A phenylalanine on a loop marks one end of this site, beside a stretch of β-strands rich in nonpolar side chains. The target is an archaeal protein containing an AsnC/Lrp transcription regulator ligand-binding domain, and the binder is a 70-residue minibinder that presents two helices to it. Nothing here is measured: all structures and effects come from computational prediction.

Target sequence: MMPVIAFVLVRTVPGTSHELIASRKIKGVKMAHSVFGRYDAVLVLAAKDLEELSKTIYEVVEKHPNVVHTETLIAMPYPPREVKQPLEKPHTVISFHCPSCHHLVEQGSTICPFCGYVFQ

Starting binder: SEEELEAFVEMAREAMEELREKLQARLLKEGGSEEDLRALEEAMEAMTEAFRELIEEFLADEEEEEEDHD

Predicted starting complex, target first:
Amino acid sequence: MMPVIAFVLVRTVPGTSHELIASRKIKGVKMAHSVFGRYDAVLVLAAKDLEELSKTIYEVVEKHPNVVHTETLIAMPYPPREVKQPLEKPHTVISFHCPSCHHLVEQGSTICPFCGYVFQ
Amino acid sequence: SEEELEAFVEMAREAMEELREKLQARLLKEGGSEEDLRALEEAMEAMTEAFRELIEEFLADEEEEEEDHD
């Protein structure tokens, strides 16, 4: 079946975004690139499921202590679980803080990609 | 199915465009230079290439597993 693919926008301590290129060594990280010179990076992740995706993101955050913030856009072929409004555009996801680990998580996720907390 | 793949590709393309818009908005807010704009374009191109390679790798794996099919 198709892998779960995610695009992660990373904000770092100024001048440290190049450190994220080393995250390419982490299984599941297919691309890492600095986007604002020394301040931000973007990652492309692939995993077989959301649980594996969350472990990969957690490892990136853990191995790169200069990461300040992440936003994750997950490419999924079905609508988010908790979207109440009719979709007028392709899946736009609103982030929220995971109640367990407090990382920002996209609304519609069933599992926190950072700690594996299952949302109800 | 090939229709499901095309839908997935389109959704991923739209997600990449949304990410590009977020990065561009932050770049403008923080007074980004032409070097920063070039880096953004290079990152978007690298992202698209990485996605294409993932899809090709997935398709190659599917064909290998179907080798024994009828």

Each variant is a set of swaps in the parent, the best design so far, and is compared with it. Target residues are always identified as such; all others belong to the binder.

The first variant, p.Phe8Leu + p.Glu18Pro + p.Leu19Ile + p.Arg26Glu, ranks worse than the starting design and has no reliable pose. In helix 1 of the parent, Phe8 lies against target Met2, Ile5, Ala75 and Pro77, while Glu18 and Leu19 meet target Leu73. Leucine covers less surface than the ring, and proline may distort the helix.

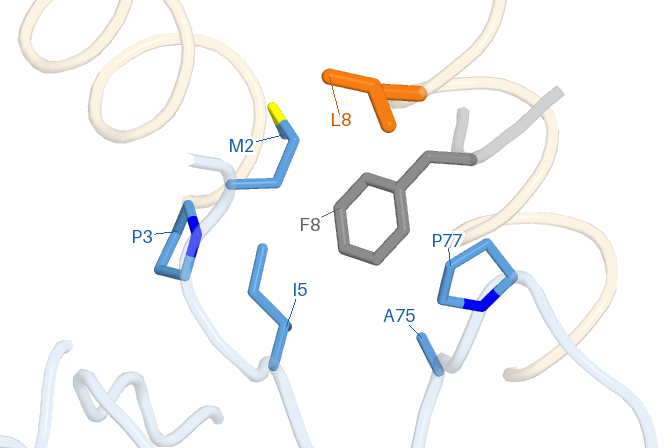
Close-up of p.Phe8Leu on the parent's pose near target Met2, Ile5, Ala75 and Pro77, with the old side chain gray, the new one orange and target residues blue. Dashes in these pictures mark polar contacts in a single prediction; the text follows the consensus of the predictions, so the two can differ.

The pair p.Lys29Arg + p.Ala43Val is predicted to improve binding and becomes the parent. In helix 2, Val43 keeps the alanine's contacts with target His33 and Val35 and also reaches target Val42, probably filling a small nonpolar gap. Position 29 has no lasting contact before or after, making valine the likelier contributor.

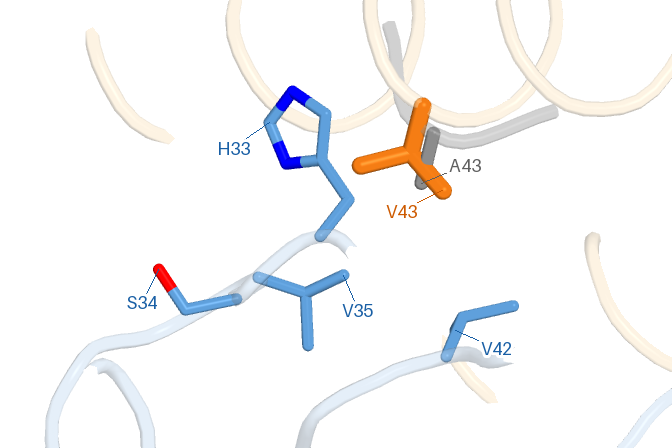
Position 43 in p.Ala43Val, with target His33, Ser34, Val35 and Val42.

With p.Met11Gln + p.Ala12Glu + p.Glu30Arg + p.Phe51Tyr, the modelled interaction gets weaker. The pose is uncertain, but polar groups replace or extend side chains that met target Ala75, Phe7 and Ile5. Arg30 also reverses a charge that paired with target Arg38.

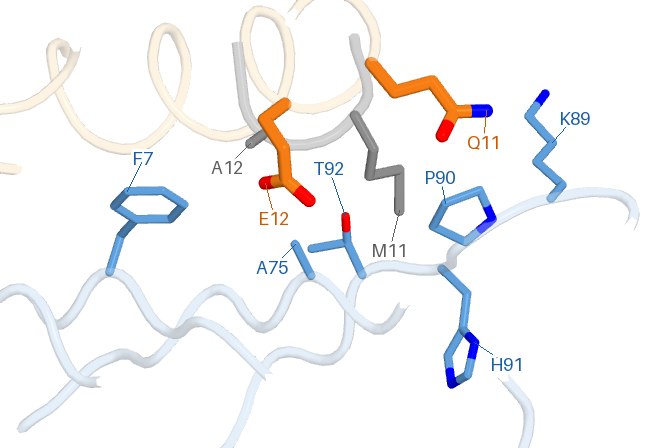
Swaps p.Met11Gln + p.Ala12Glu on the parent's pose, near target Phe7 and Ala75.

The set p.Met11Lys + p.Arg26His + p.Glu30Asp + p.Ala39Met is expected to reduce affinity, and its placement is unresolved. Lysine puts a charge where methionine touched target Ala75. The shorter His26 and Asp30 may fail to maintain the parent's salt bridges to target Asp40 and Arg38, respectively.

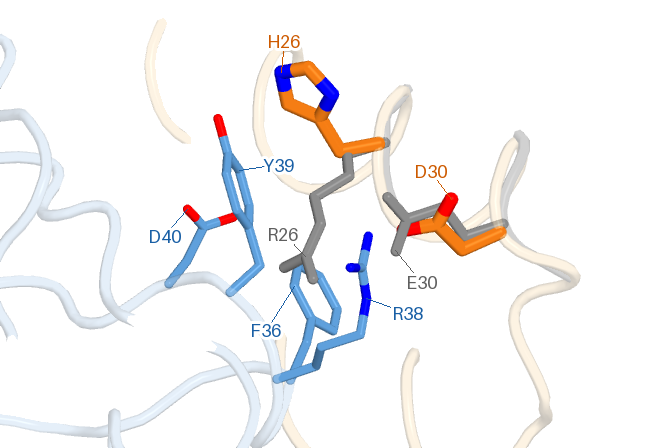
Swaps p.Arg26His + p.Glu30Asp on the parent's pose, beside target Phe36, Arg38 and Asp40.

Combining p.Glu4Lys + p.Phe8Lys + p.Glu18Asp + p.Glu42Ile is predicted to be severely damaging. No dependable pose emerges. Phe8 is the main suspect, since a charged lysine poorly suits its surroundings of target Met2, Ile5, Ala75, Met76 and Pro77. Glu4 and Glu42 had little or no contact to lose.

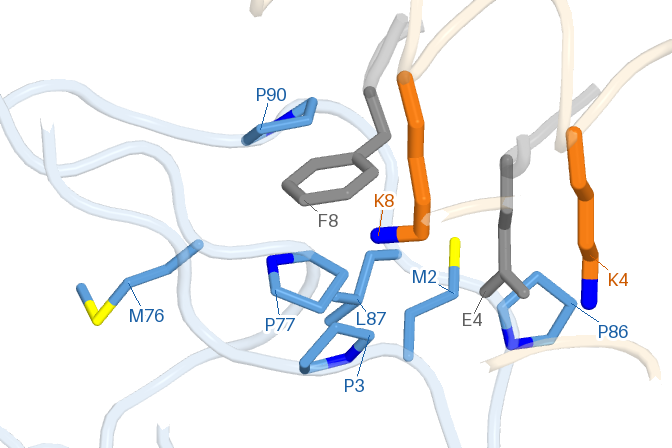
Swaps p.Phe8Lys + p.Glu4Lys on the parent's pose, near target Met2, Met76 and Pro77.

Variant p.Arg26Asn + p.Asp36Tyr + p.Val43Ile ranks far worse, with no trustworthy pose. Isoleucine may overfill the space that valine occupies among target His33, Val35 and Val42. Asparagine also gives up the salt bridge to target Asp40, and tyrosine adds bulk where aspartate only grazed target Phe36.

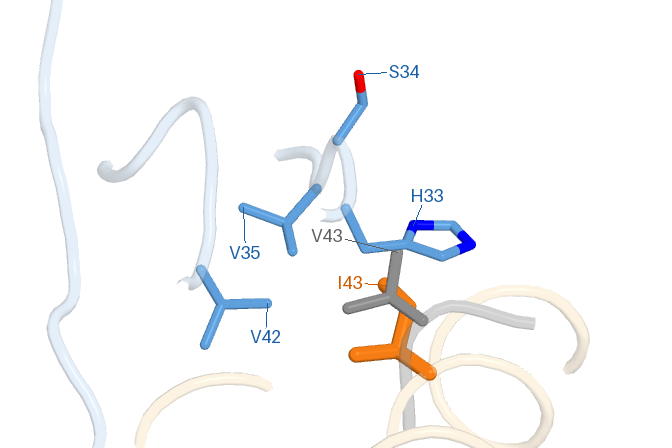
Position 43 in p.Val43Ile, with target His33, Val35 and Val42.

Modelled binding weakens with p.Leu23Asn + p.Leu27Ile + p.Leu54Ile, and the pose becomes doubtful. Leu23 touched target Leu9 and Val35, a greasy patch ill suited to asparagine. The isoleucines branch closer to the backbone, which could disturb the fit of position 27 against target Phe36 and of position 54 against target Ile5, Lys30 and Ala46.

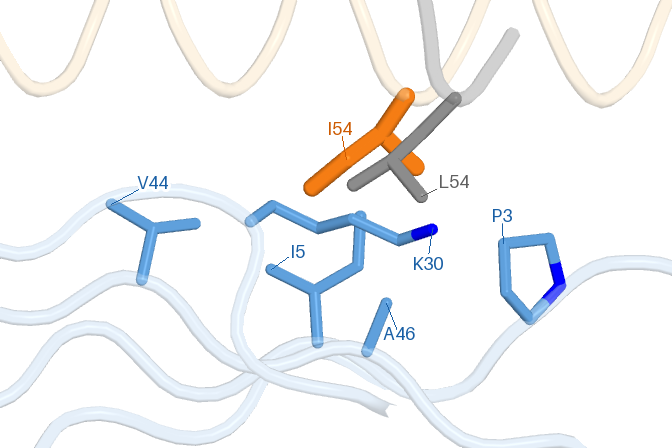
Swap p.Leu54Ile among target Ile5, Lys30, Val44 and Ala46.

For p.Ala7Val + p.Leu19Tyr + p.Leu54Met, a large loss of affinity is expected. The variant cannot be placed with confidence. Leu19 sat against target Leu9 and Leu73, where a bulky ring with a hydroxyl may not fit, although the reshaped position 54 could also matter.

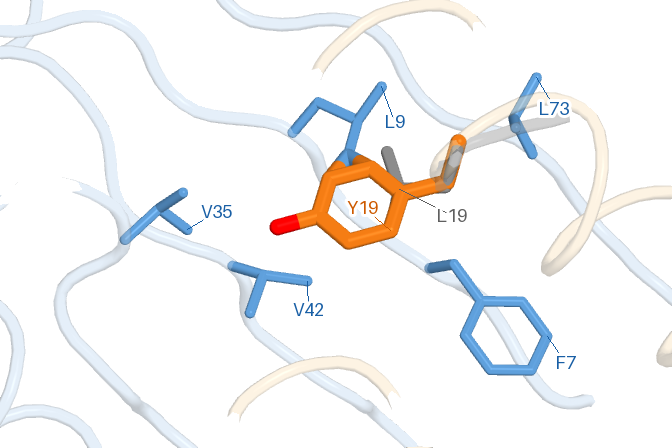
Swap p.Leu19Tyr facing target Phe7, Leu9, Val42 and Leu73.

Introducing p.Leu23Trp + p.Arg26Val + p.Phe51Ile is predicted to impair binding sharply and leaves no settled pose. Tryptophan may crowd target Leu9 and Val35, valine cannot pair with target Asp40, and isoleucine removes the ring that met target Ile5.

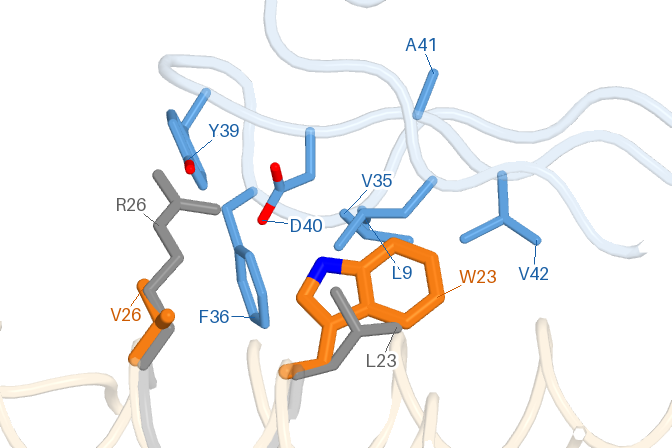
Swaps p.Leu23Trp + p.Arg26Val on the parent's pose, near target Leu9, Val35, Phe36 and Asp40.

The combination p.Ala7Tyr + p.Arg26Glu + p.Glu30Thr + p.Phe58Tyr ranks worse. Its pose is unreliable, but the parent's salt bridges from position 26 to target Asp40 and from position 30 to target Arg38 cannot survive these swaps. Tyr58 keeps a ring where phenylalanine met the target's N-terminus.

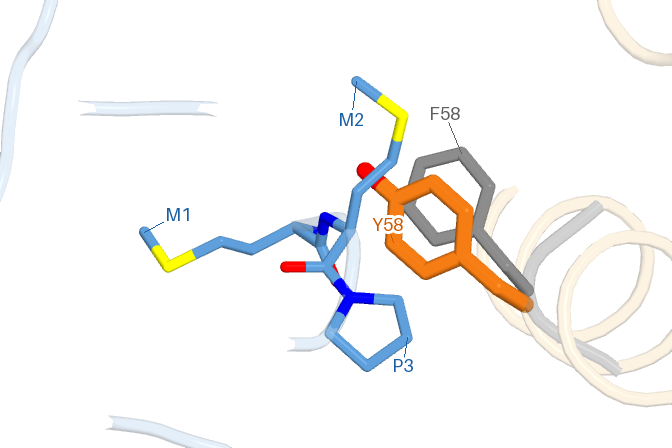
Swap p.Phe58Tyr on the parent's pose, beside target Met1, Met2 and Pro3.

With p.Ala7Leu + p.Asp36Asn + p.Ala39Met + p.Phe58Tyr, the modelled interaction gets stronger, and this becomes the parent. Met39 and Asn36 turn glancing contacts with target Val35 and Phe36, respectively, into full ones, which may explain the gain. Tyr58 retains target Met1, Met2 and Pro3, and Leu7 makes no steady contact. Both Met39 and Tyr58 appeared in lower-ranked variants, so accompanying swaps evidently matter.

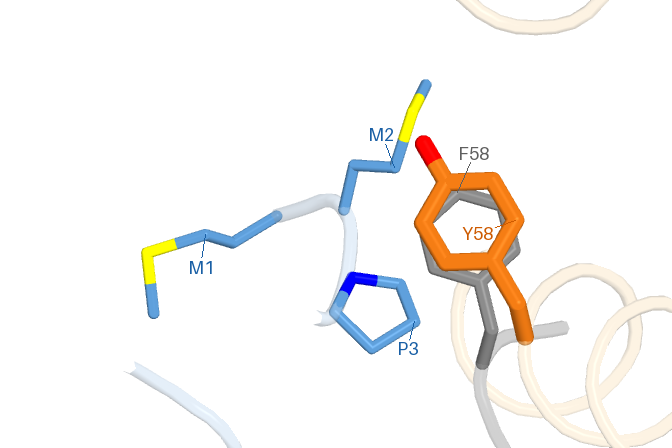
Position 58 in p.Phe58Tyr, with target Met1, Met2 and Pro3.

Variant p.Glu10Arg + p.Ala15Leu + p.Arg26Glu + p.Ala46Ser is expected to enhance affinity and is carried forward. The pose shifts. Where Ala15 touched only target Phe7, leucine also reaches target Ile5, Leu73 and Ala75. Position 26 trades its salt bridge with target Asp40 for one with target Arg38, adds a hydrogen bond to that residue's backbone, and no longer sets a positive charge near target Arg11. Arg10 meets target His97 and His102, while Ser46 stays against target Met31.

Glu26 was also in two lower-ranked variants, so its value may depend on this pose or on the other swaps.

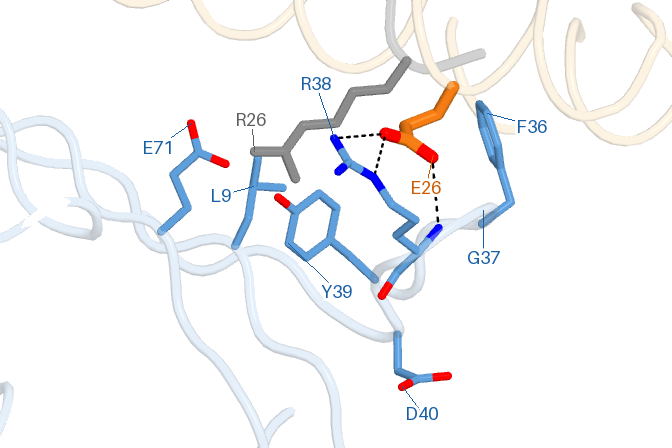
Swap p.Arg26Glu beside target Phe36, Arg38, Tyr39 and Asp40.

Adding p.Met16Tyr + p.Lys22Ile + p.Leu40Phe is predicted to be advantageous, giving a new parent. Ile22 loses the lysine's salt bridge to target Glu71 but stays against target Phe7 and Leu9, which plausibly suit a nonpolar partner better. Phe40 offers a ring to target Phe36 in place of leucine. Position 16 has no steady contact either way, and Arg10 loses touch with target His97.

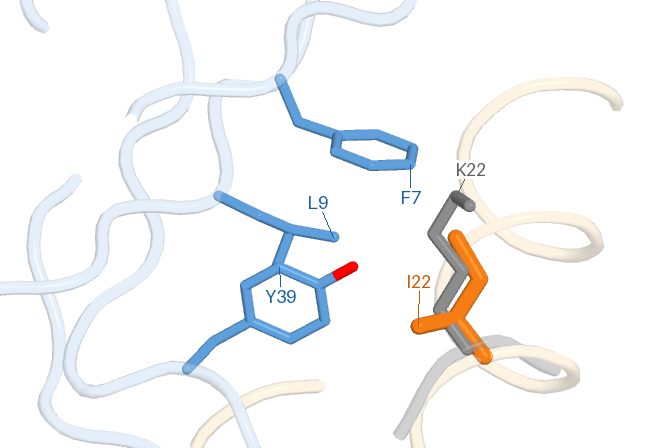
Swap p.Lys22Ile with target Phe7, Leu9 and Tyr39, the old binder overlaid on the new pose.

The swaps p.Glu14Gln + p.Glu18Arg + p.Met47Val are predicted to be tolerated, ranking about level with the parent, which stays. Gln14 gains hydrogen bonds to target His97 and the backbone of target His102. Arg18 touches target Phe7 and Leu73, as glutamate did. Val47 exchanges the methionine's contacts with target Phe7 and Val44 for target Met31, so gains and losses may cancel.

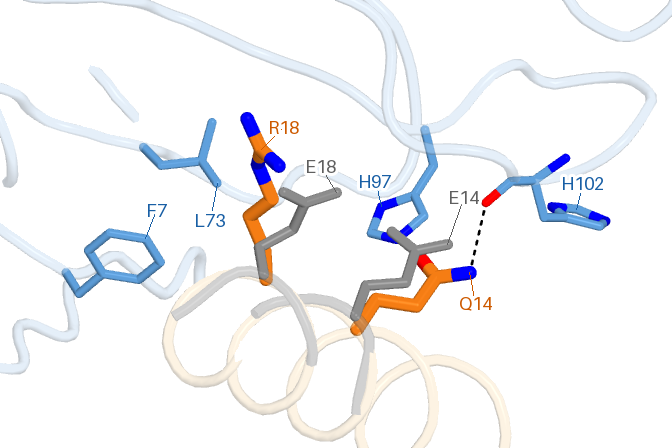
Swaps p.Glu18Arg + p.Glu14Gln with target Phe7, Leu73, His97 and His102, the old binder overlaid on the new pose.

Variant p.Met39Phe + p.Phe51Tyr + p.Leu54Phe + p.Tyr58Arg ranks far worse and lacks a credible pose. Rigid rings replace Met39, which lay along target Ser34 to Phe36, and Leu54, which met target Lys30 and Ala46; either may crowd the interface. A hydroxyl also arrives near target Ile5 and Val44, and a charge near target Met1.

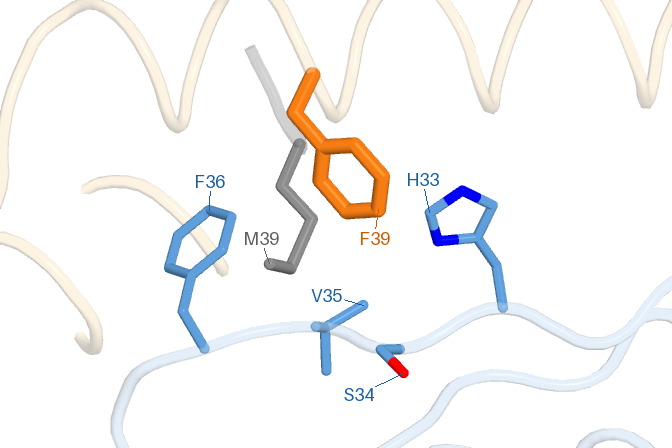
Swap p.Met39Phe on the parent's pose, along target His33, Ser34, Val35 and Phe36.

A drop in affinity is expected for p.Phe8Trp + p.Glu17Val + p.Glu30Asn. Trp8 keeps target Pro3 and Ile5, adding target Met2 and a hydrogen bond to the backbone of target Pro3. However, Met11 loses target Ile5, Glu18 loses target Phe7, and position 30 now only brushes target Gly37. Position 17 remains out of contact. The larger ring may displace helix 1, though the contacts do not settle the cause.

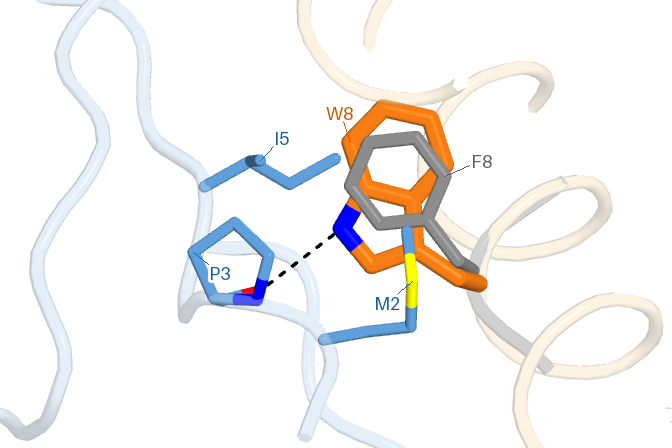
Swap p.Phe8Trp with target Met2, Pro3 and Ile5, the old binder overlaid on the new pose.

The modelled interaction gets much weaker with p.Leu15Met + p.Asn36Leu + p.Phe51Val, and no pose is convincing. All the new residues are nonpolar, so shape is a likely problem. Methionine may fit less snugly than Leu15 amid target Ile5, Phe7, Leu73 and Ala75, and valine may leave a gap over target Ile5 and Val44. Position 36 also loses its amide beside target Phe36.

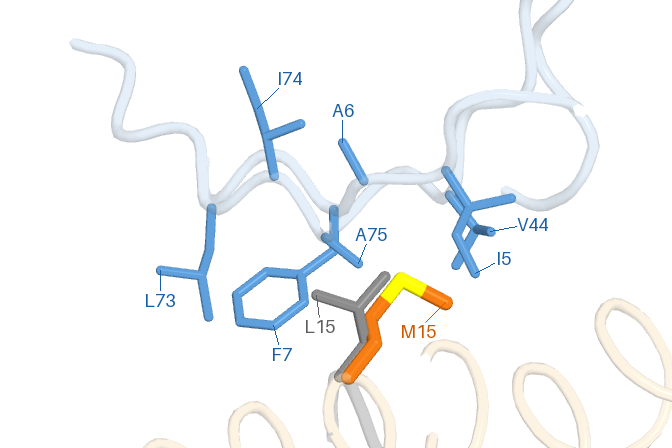
Swap p.Leu15Met on the parent's pose, among target Ile5, Phe7, Leu73 and Ala75.

In helix 2, p.Glu41Leu + p.Glu45Leu + p.Met47Glu + p.Leu54Lys is predicted to be very damaging. The pose is undetermined. Charges replace Met47, against target Phe7 and Val44, and Leu54, against target Lys30 and Ala46, probably making burial costly. The new leucines occupy positions that had no steady target contact.

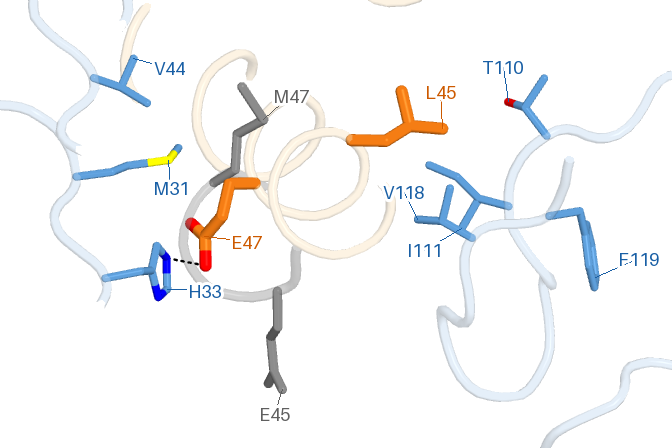
Swaps p.Met47Glu + p.Glu45Leu near target Met31, His33 and Val44.

Variant p.Leu7Glu + p.Glu42Arg + p.Val43Thr + p.Met47Val is predicted to impair binding greatly. Glu7 leaves target Met2 and Tyr78 for target Pro77. The polar Thr43 only skims target His33, Val35 and their neighbors, where valine sat firmly. Position 42 still just grazes target His33, and Val47 keeps target Phe7 but trades target Val44 for target Met31. Because Val47 also occurred in a neutral variant, positions 7 and 43 are the likelier causes.

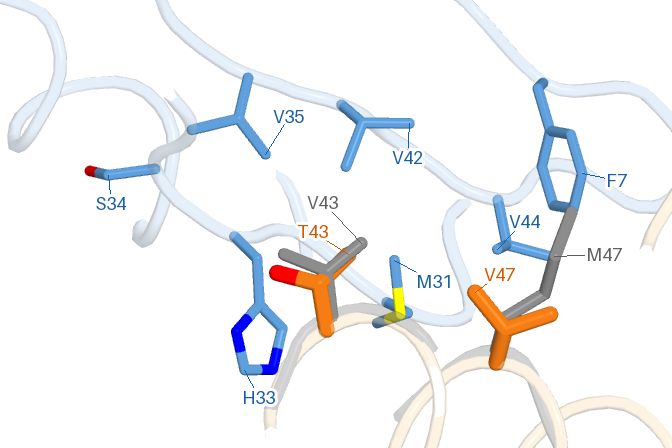
Swaps p.Val43Thr + p.Met47Val with target Phe7, Met31, His33 and Val35, the old binder overlaid on the new pose.

The best design overall is the parent established by p.Met16Tyr + p.Lys22Ile + p.Leu40Phe, which retains the three sets of swaps adopted before it. It ranks far better than the start, and its predicted interface is confident.

Final binder: SEEELELFVRMARELYEELREILQAELLREGGSEENLRMFEEVMESMTEAFRELIEEYLADEEEEEEDHD

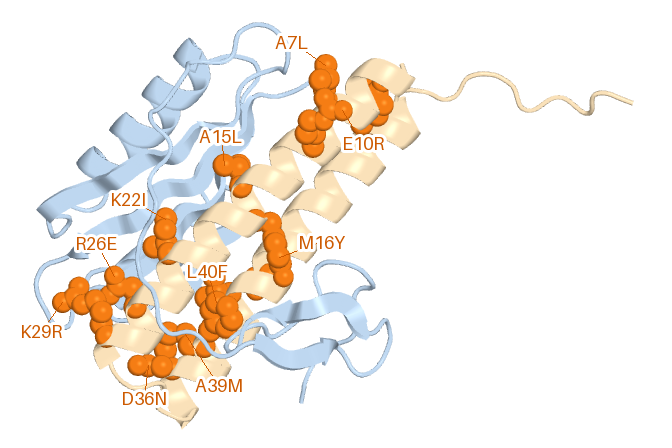
The whole final complex, with the target pale blue, the binder pale orange and side chains that differ from the start as orange spheres.

The predictions favor a closely fitted nonpolar face over the target's strands, although no swap was tested alone. On helix 1, that means phenylalanine at 8, methionine at 11, leucine at 15 and 19, and isoleucine at 22, covering target Pro3, Ile5, Phe7, Leu9, Leu73 and Ala75. Leu7 extends the face to target Met2 and Tyr78. On helix 2, they favor a compact valine at 43 against target His33 and Val35, with Met47, Phe51 and Leu54 spanning target Phe7, Ile5, Val44 and Ala46, and a ring at 58 by target Met1.

At the loop, the favored design surrounds target Phe36 with Leu23, Leu27, Asn36, Met39 and Phe40. In the final pose, glutamate at 26 pairs with target Arg38, and Glu30 rests by target Gly37.

The predictions disfavor charged or polar replacements in the nonpolar face, proline within helix 1, and extra bulk at 19, 23 or 43. Every variant altering position 8, 30, 51 or 54 ranks worse, even with similar chemistry, and new hydrogen bonds do not by themselves ensure a better rank.